The target was the SCP2 sterol-binding domain-containing protein from Acidimicrobiales.

Target sequence: MPEFLSDEWIAALDEAAQADEHLRDLTADVELKVQQKVTGGPSGDVAYGLTISAGTVRVSSGPLQSADVRFQEDHETAAAIASGSLSAQEAFMTGRLRVGGNLQVLVDHTEVIAALHDVFGNVRAETPLTDRGTGA

Starting nanobody (VHH), numbered sequentially along the chain: QVKLQESGGGLVQPGGSLRLSCASSVPISGFLYMGWYRQAPGKQRELVAGIFVDGRTRYADSVKGRFTISRDDAKNTVFLQMNSLTTEDTAVYYCNAESLEGIALKPYWGQGTQVTVSS

This is the structural model for those sequences.
Amino acid sequence: MPEFLSDEWIAALDEAAQADEHLRDLTADVELKVQQKVTGGPSGDVAYGLTISAGTVRVSSGPLQSADVRFQEDHETAAAIASGSLSAQEAFMTGRLRVGGNLQVLVDHTEVIAALHDVFGNVRAETPLTDRGTGA
Amino acid sequence: QVKLQESGGGLVQPGGSLRLSCASSVPISGFLYMGWYRQAPGKQRELVAGIFVDGRTRYADSVKGRFTISRDDAKNTVFLQMNSLTTEDTAVYYCNAESLEGIALKPYWGQGTQVTVSS
């Protein structure tokens, strides 16, 4: 499986999103852009974006020109959330995960975002996230 | 576990007021959004009012100017002040909270509190 936050990992998310026919139906009337930024990793800062338009769901490397919602956290926080050792809610509450932009858009599309989370689940489950403490 | 407990419902005459409360078992500063939804018999659940962690609010058109949503982080509670009630406001009112799970939102729902507006 691809390394967490690598270009290959981002491509795996993109493939998973495109392969799911249920997402095509759910996103037919959805326009949504979500930017992710992870700072301070082994290869420096990583940006990637999620673009939903008219039944098409794409995940791309690099920053989006514009985003409705933006997420930002450092690499340690991102890996801890992905491995399940830190909840995103706790990270958000303590300021380790920052969320900005038009939050109403996220709430308006909860079903779509939940479906994306499920589709991305296999990529998350097979991602090697133990490099800091256990991967030695 | 996250638990949401609504209170404050009941029977009220048209033109009256009620204040609903939604108490959370965890700090509400951890939710991106909390809201009130309602469901009348034979109808689908609909938005009433919502409040985001940054303090912004939203309201259904049918309640603007009559209802006010607010939050008290120290009490882990969200309130809905309902004024100038009409029979069309009769419904079960549900508290909703949306928590982050990755980029997704994980919903939590209360069990609901009945509001009945009747002469």

All structures and binding changes described here came from computational prediction, and none was measured.

## Mutant 1: Y33K and F52Y

The predicted outcome of Y33K in CDR1 with F52Y in CDR2 was a large loss of target engagement. In the starting design, binder Y33 lay against target V107, and binder F52 covered target L103, Q104 and V107. The mutant could not be placed on the target with confidence, so there were no new contacts to compare. Both mutations added polarity beside a mostly hydrophobic helical surface, but neither could be blamed individually. The starting design remained the incumbent, the best design so far.

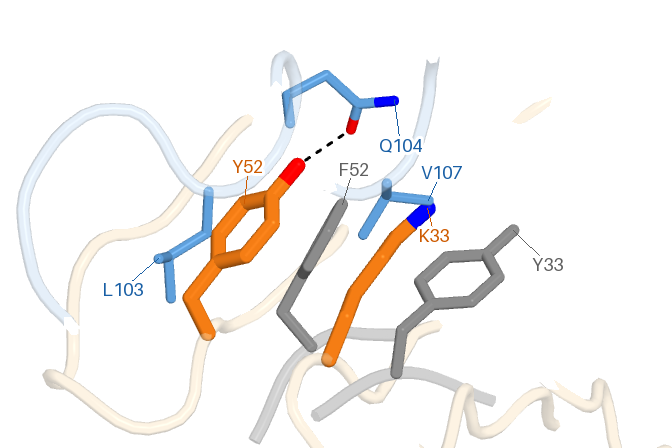
Binder mutations Y33K and F52Y beside target L103, Q104 and V107, with old side chains in gray, new ones in orange and target residues in blue. Only one of the repeated predictions is pictured each time, with dashes for its possible hydrogen bonds; the description keeps to bonds found in a majority of the models.

## Mutant 2: S29Y and L100Y

The computed annotation for S29Y in CDR1 with L100Y in CDR3 was strongly affinity-reducing. Binder S29 had only grazed target F92 and M93, whereas Y29 rested on M93. Binder L100 had sat among target F71, A88 and F92; Y100 kept F71 and A88 but exchanged F92 for L97. Binder I103 also gained target F120. A larger ring ending in a hydroxyl may have suited this apolar site less well than leucine, although Y29 could have contributed to the loss. Neither mutation was kept.

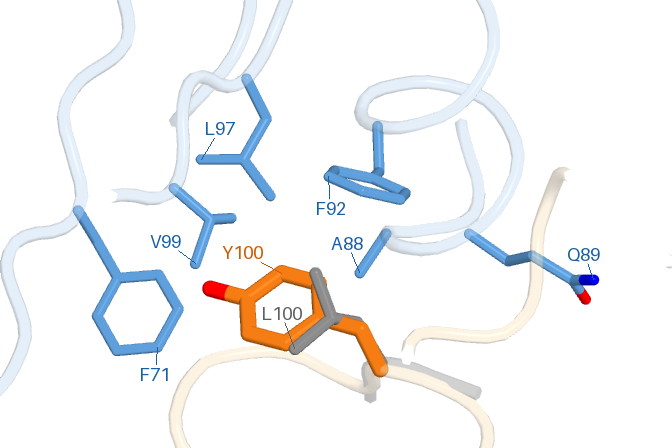
Binder mutation L100Y among target F71, A88, F92 and L97.

## Mutant 3: S29F and L100S

Relative to the incumbent, the mutant carrying S29F and L100S was predicted to bind far worse. Binder F29 settled against target M93, which the serine had only skimmed. Binder S100 still met target F71 but no longer reached A88 or F92. Other contacts shifted too: binder F31 gained target Q89, binder I103 moved from target F71 to V34 and Q36, and binder A104 lost target I113. A small polar serine probably left the hydrophobic site underfilled, though its effect was not separated from that of S29F. The incumbent stayed.

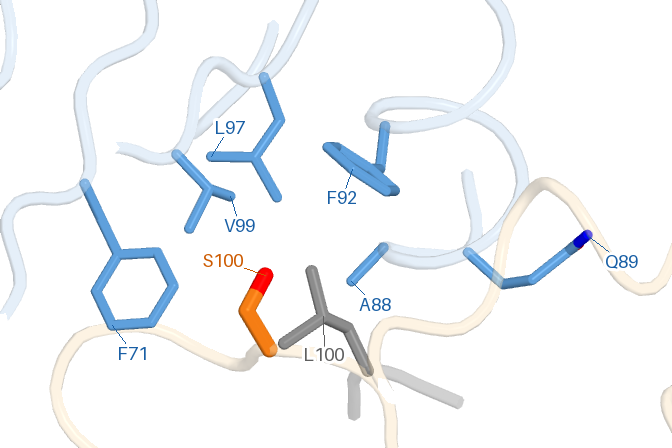
Binder mutation L100S with target F71, A88, Q89 and F92.

## Mutant 4: L105K

The change was L105K in CDR3, and its modelled effect was a looser hold on the target. Binder L105 had nestled against target L106, V107 and T110, while K105 found no lasting partner. In the altered pose, the binder's G30 backbone hydrogen-bonded to target Q89, and binder D54 and E98 reached target L103 and V107, respectively. However, binder P27 lost target M93, and binder L100 and I103 both lost target F71. The charged lysine was probably a poor match for the surface that leucine had covered. It was not carried forward.

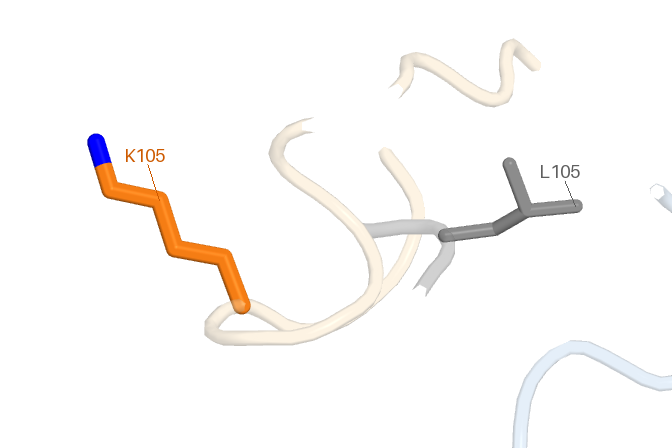
Binder mutation L105K, with the old binder laid onto the new pose and no target residue near enough to be drawn.

## Mutant 5: E101T and I103F

For this binder, the CDR3 mutations E101T and I103F were predicted to hinder binding. Binder residue 101 only brushed target A88 and H117, whether glutamate or threonine. Binder I103 had contacted target F71, and F103 kept it while extending to I113, L116, H117 and F120. An aromatic ring against such a hydrophobic surface looked chemically reasonable, so the contacts did not explain the loss. Both mutations were dropped.

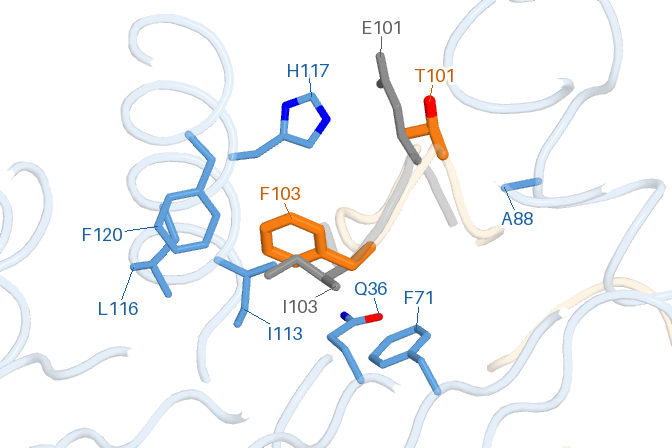
Binder mutations E101T and I103F near target F71, A88, I113, L116, H117 and F120.

## Mutant 6: L32M and Y33L

Against the incumbent, L32M and Y33L in CDR1 were predicted to leave the nanobody a poorer binder. Binder M32 met target F92, V99 and L103 just as leucine had, and binder L33 took over the tyrosine's contact with target V107. Elsewhere, the salt bridge between binder R58 and target D108 disappeared, though that need not have caused the loss. The more flexible methionine or the smaller side chain at position 33 might have fitted the same partners less snugly. The incumbent was unchanged.

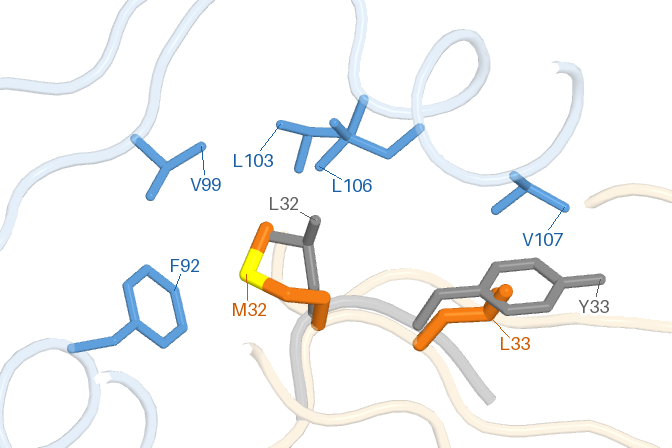
Binder mutations L32M and Y33L facing target F92, V99, L103 and V107.

## Mutant 7: L32I and E98K

For engagement of the target, the computed outcome of L32I in CDR1 with E98K in CDR3 was an improvement. Binder I32 retained the leucine's contacts with target F92 and V99 but let go of L103. Binder E98 had made only glancing contact with target T110, whereas K98 lay against V107. Lysine's methylene chain can cover an apolar side chain while leaving its charge exposed to water, and the branched isoleucine may have fitted better beside F92. These contacts could not divide the credit. The double mutant became the incumbent.

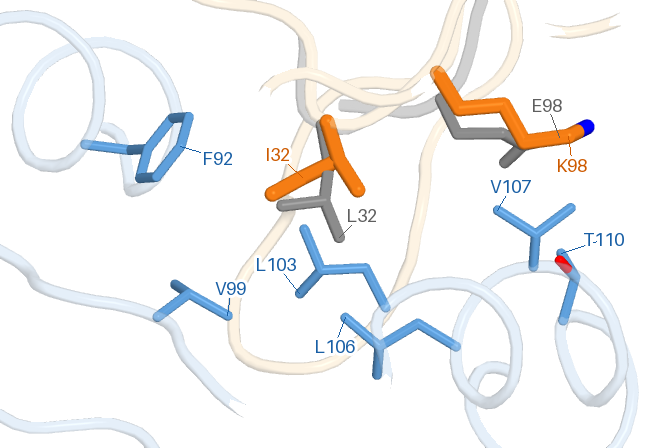
Binder mutations L32I and E98K with target F92, V99, L103, V107 and T110.

## Mutant 8: E101K

The predicted annotation for E101K in CDR3 was roughly affinity-neutral. Binder E101 had been at the fringe of target A88 and H117, and K101 made fuller contact with H117. Since reversing the charge mattered so little, this position was probably peripheral, with no strong preference for either sign. The incumbent kept E101.

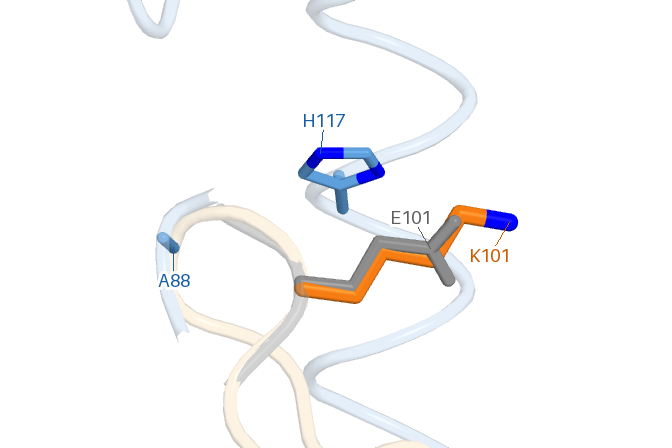
Binder mutation E101K next to target A88 and H117.

## Mutant 9: D54S and L100H

Compared with the incumbent, the mutant with D54S in CDR2 and L100H in CDR3 was expected to bind much worse. Binder D54 had scarcely reached target L103, while binder L100 had been seated against target F71, A88 and F92. No reliable arrangement of the mutant complex emerged. Polar histidine in the leucine's hydrophobic site was the likelier cause, consistent with the earlier tyrosine and serine mutants, but each of these carried a second mutation. Neither D54S nor L100H was retained.

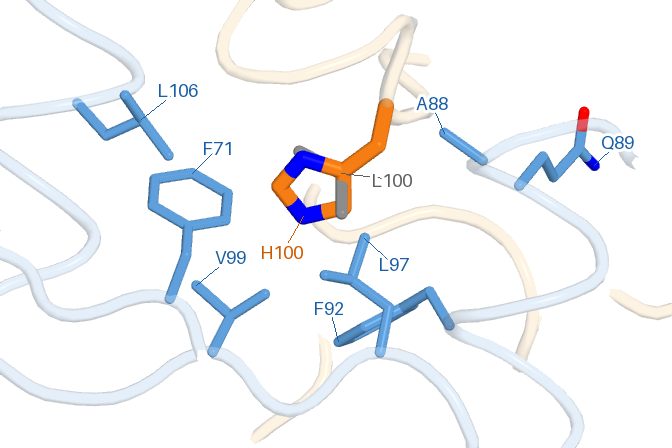
Binder mutation L100H with target F71, A88, F92 and neighbouring residues.

## Mutant 10: I32Y

With the change I32Y in CDR1, the binder's predicted hold on the target became looser. Binder I32 had leaned on target F92 and V99. Y32 kept V99, spread to target L103, L106 and V107, and hydrogen-bonded to the L103 backbone, but it lost F92. This suggested that a compact side chain fitted against F92 was worth more than the tyrosine's wider reach and hydrogen bond. I32 stayed in the incumbent.

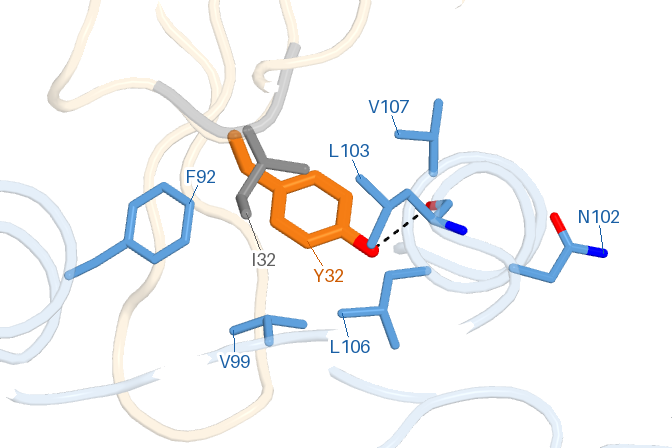
Binder mutation I32Y among target F92, V99, L103, L106 and V107.

## Mutant 11: P27I and Y33R

For this binder, P27I and Y33R in CDR1 were modelled as about binding-neutral. Binder P27 had rested on target M93, which I27 only grazed. Binder R33 preserved the tyrosine's contact with target V107, presumably through the apolar part of its side chain. The salt bridge from binder R58 to target D108 was lost again, this time without a clear penalty. That argued against the bridge being essential, and against positive charge at position 33 being the whole explanation for mutant 1. Neither mutation was adopted.

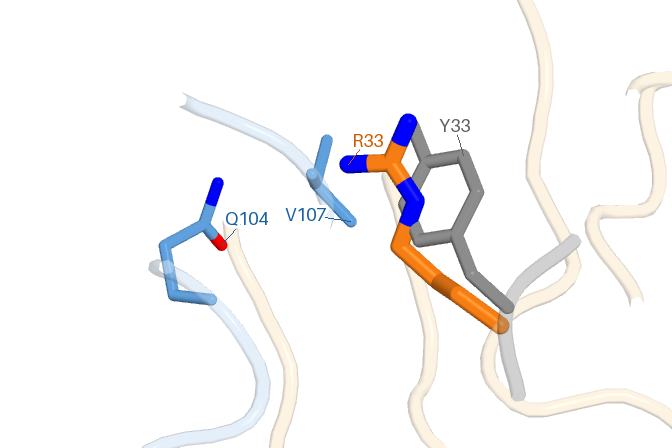
Binder mutation Y33R beside target Q104 and V107.

## Mutant 12: F52L

Against the incumbent, F52L in CDR2 was predicted to make the nanobody a better binder. Binder F52 had spanned target L103, Q104 and V107, while L52 kept L103 and Q104 and gave up V107. As the only mutation, it could take the credit, although the lost contact did not itself explain a gain. The smaller aliphatic side chain may have sat more comfortably against this helix, where binder Y33 and L105 still covered V107. The new incumbent carried L32I, F52L and E98K.

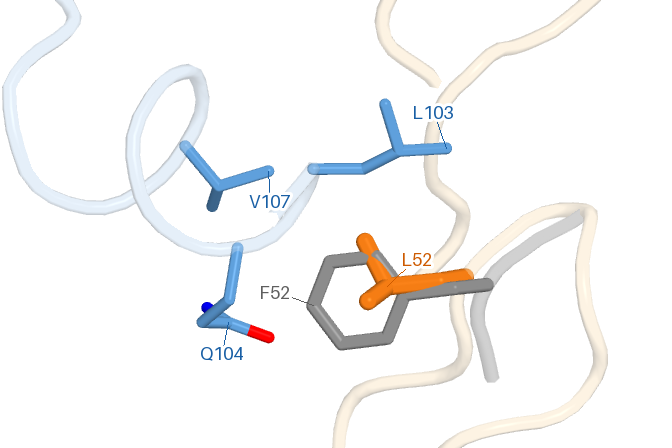
Binder mutation F52L facing target L103, Q104 and V107.

## Mutant 13: K98F

The modelled outcome of K98F in CDR3 for target engagement was a loss. In the current incumbent, binder K98 made only light contact with target V107 and T110. F98 pressed against both, and binder L105 also gained T110. These added contacts did not account for the result. One possibility was that this partly exposed position suited a flexible, positively charged side chain better than a rigid hydrophobic ring. K98 was retained.

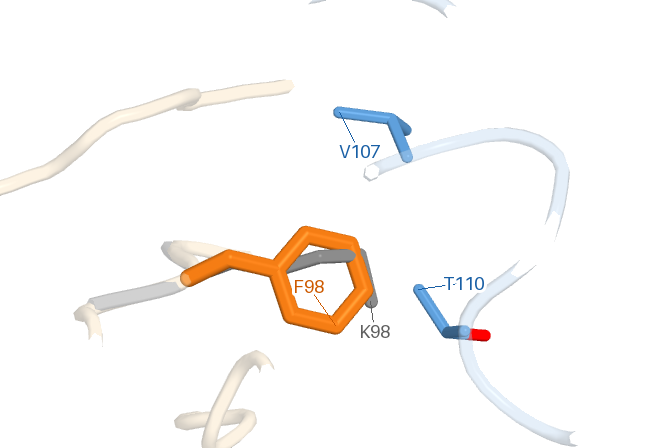
Binder mutation K98F next to target V107 and T110.

## Mutant 14: I32L and L105I

The reversion I32L in CDR1, together with L105I in CDR3, was annotated as strongly affinity-reducing in the prediction. Binder residue 32 contacted target F92 with either side chain. Binder L105 had lain against target L106 and V107, whereas I105 kept L106 and traded V107 for T110 and I113. Binder I103 lost target F71 and I113 and picked up F120. Branching closer to the backbone at position 105 may have displaced this part of CDR3, although the reversion could also have contributed. The incumbent kept I32 and L105.

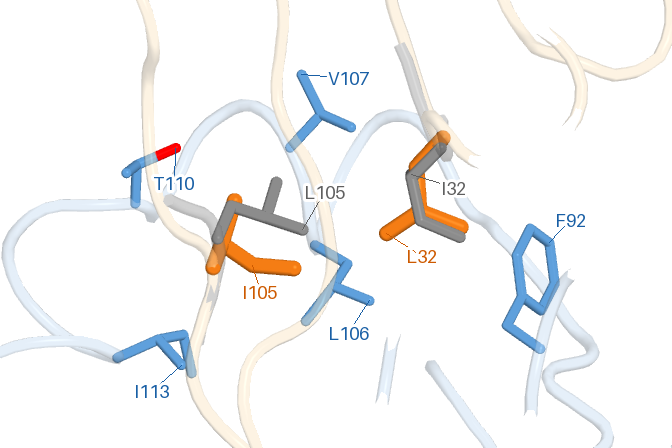
Binder mutations I32L and L105I with target F92, L106, V107, T110 and I113.

## Mutant 15: R56N

Relative to the incumbent, the CDR2 mutant R56N was predicted to bind about the same. Binder R56 had donated a hydrogen bond to the backbone of target G101, in a loop, and the shorter N56 made no persistent contact. The bond therefore seemed to contribute little, as is common when water can satisfy the same groups. R56 remained in place.

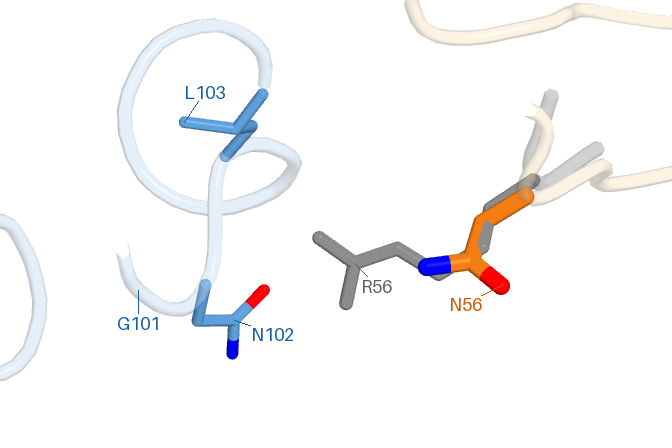
Binder mutation R56N near target G101, N102 and L103.

## Mutant 16: L100I

The change was L100I in CDR3, and the computed hold on the target was looser. Binder I100 kept the leucine's contacts with target F71 and A88 but met V99 in place of F92. Binder I32 gained target L103 and binder I103 gained target F120, apparently without making up the difference. Because the two side chains are alike in size and hydrophobicity, the result pointed to shape, and perhaps to the F92 contact that Y100 and S100 had also lacked. The mutation was not kept.

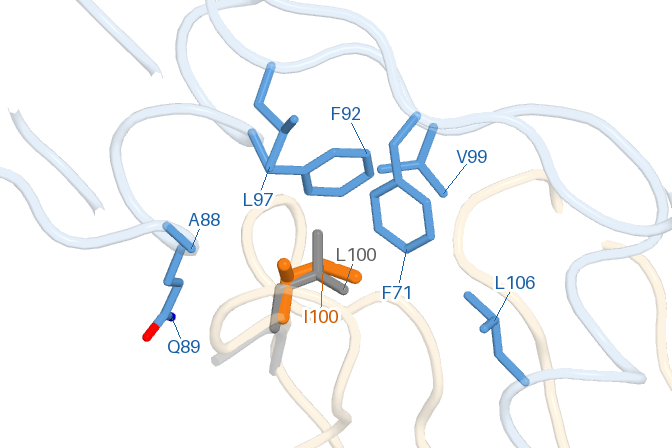
Binder mutation L100I among target F71, A88, F92 and V99.

## The final design

The overall best was mutant 12, which carried L32I, F52L and E98K. Its interface was modelled with confidence, and it was predicted to bind far better than the starting nanobody.

Final sequence: QVKLQESGGGLVQPGGSLRLSCASSVPISGFIYMGWYRQAPGKQRELVAGILVDGRTRYADSVKGRFTISRDDAKNTVFLQMNSLTTEDTAVYYCNAKSLEGIALKPYWGQGTQVTVSS

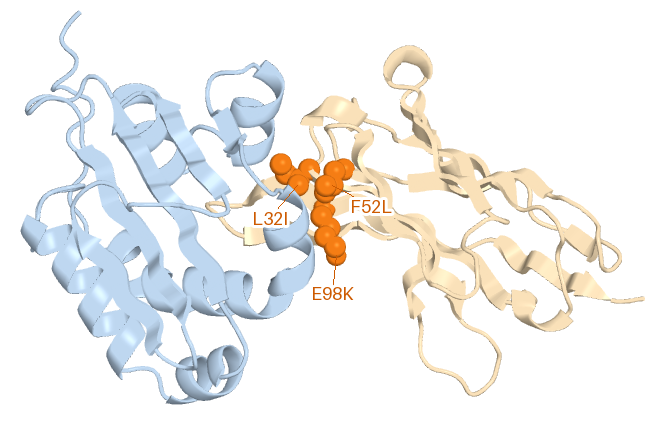
The whole final complex, with the target in pale blue, the binder in pale orange and the side chains that differ from the start as orange spheres.

## What the target wanted from a binder

The predictions favored medium-sized aliphatic side chains of particular shapes against a largely hydrophobic target surface. In CDR3, the clearest preferences were binder L100, against target F71, A88 and F92, and binder L105, against target L106 and V107. Every mutant that replaced either leucine fared worse, and single mutations supported the importance of both. Between them, binder I103 and A104 covered target F71, I113 and H117.

In CDR2, leucine was favored over phenylalanine at binder position 52, facing target L103 and Q104. Binder I32, against target F92, and K98, near target V107, were favored as a pair, and an aromatic replacement at either position weakened predicted binding. Polar contacts appeared to matter less: the hydrogen bond from binder R56 and the salt bridge from binder R58 could each be lost with little change. Binder position 101 tolerated a charge reversal, and position 33 accepted arginine alongside P27I.

The predictions argued against polar or charged residues in place of the two CDR3 leucines, against moving binder residues 32 or 100 off target F92, and against treating leucine and isoleucine as interchangeable. Larger aromatic side chains repeatedly added contacts in mutants with poorer predicted binding, so what this target appeared to reward was a close hydrophobic fit at the sites already occupied.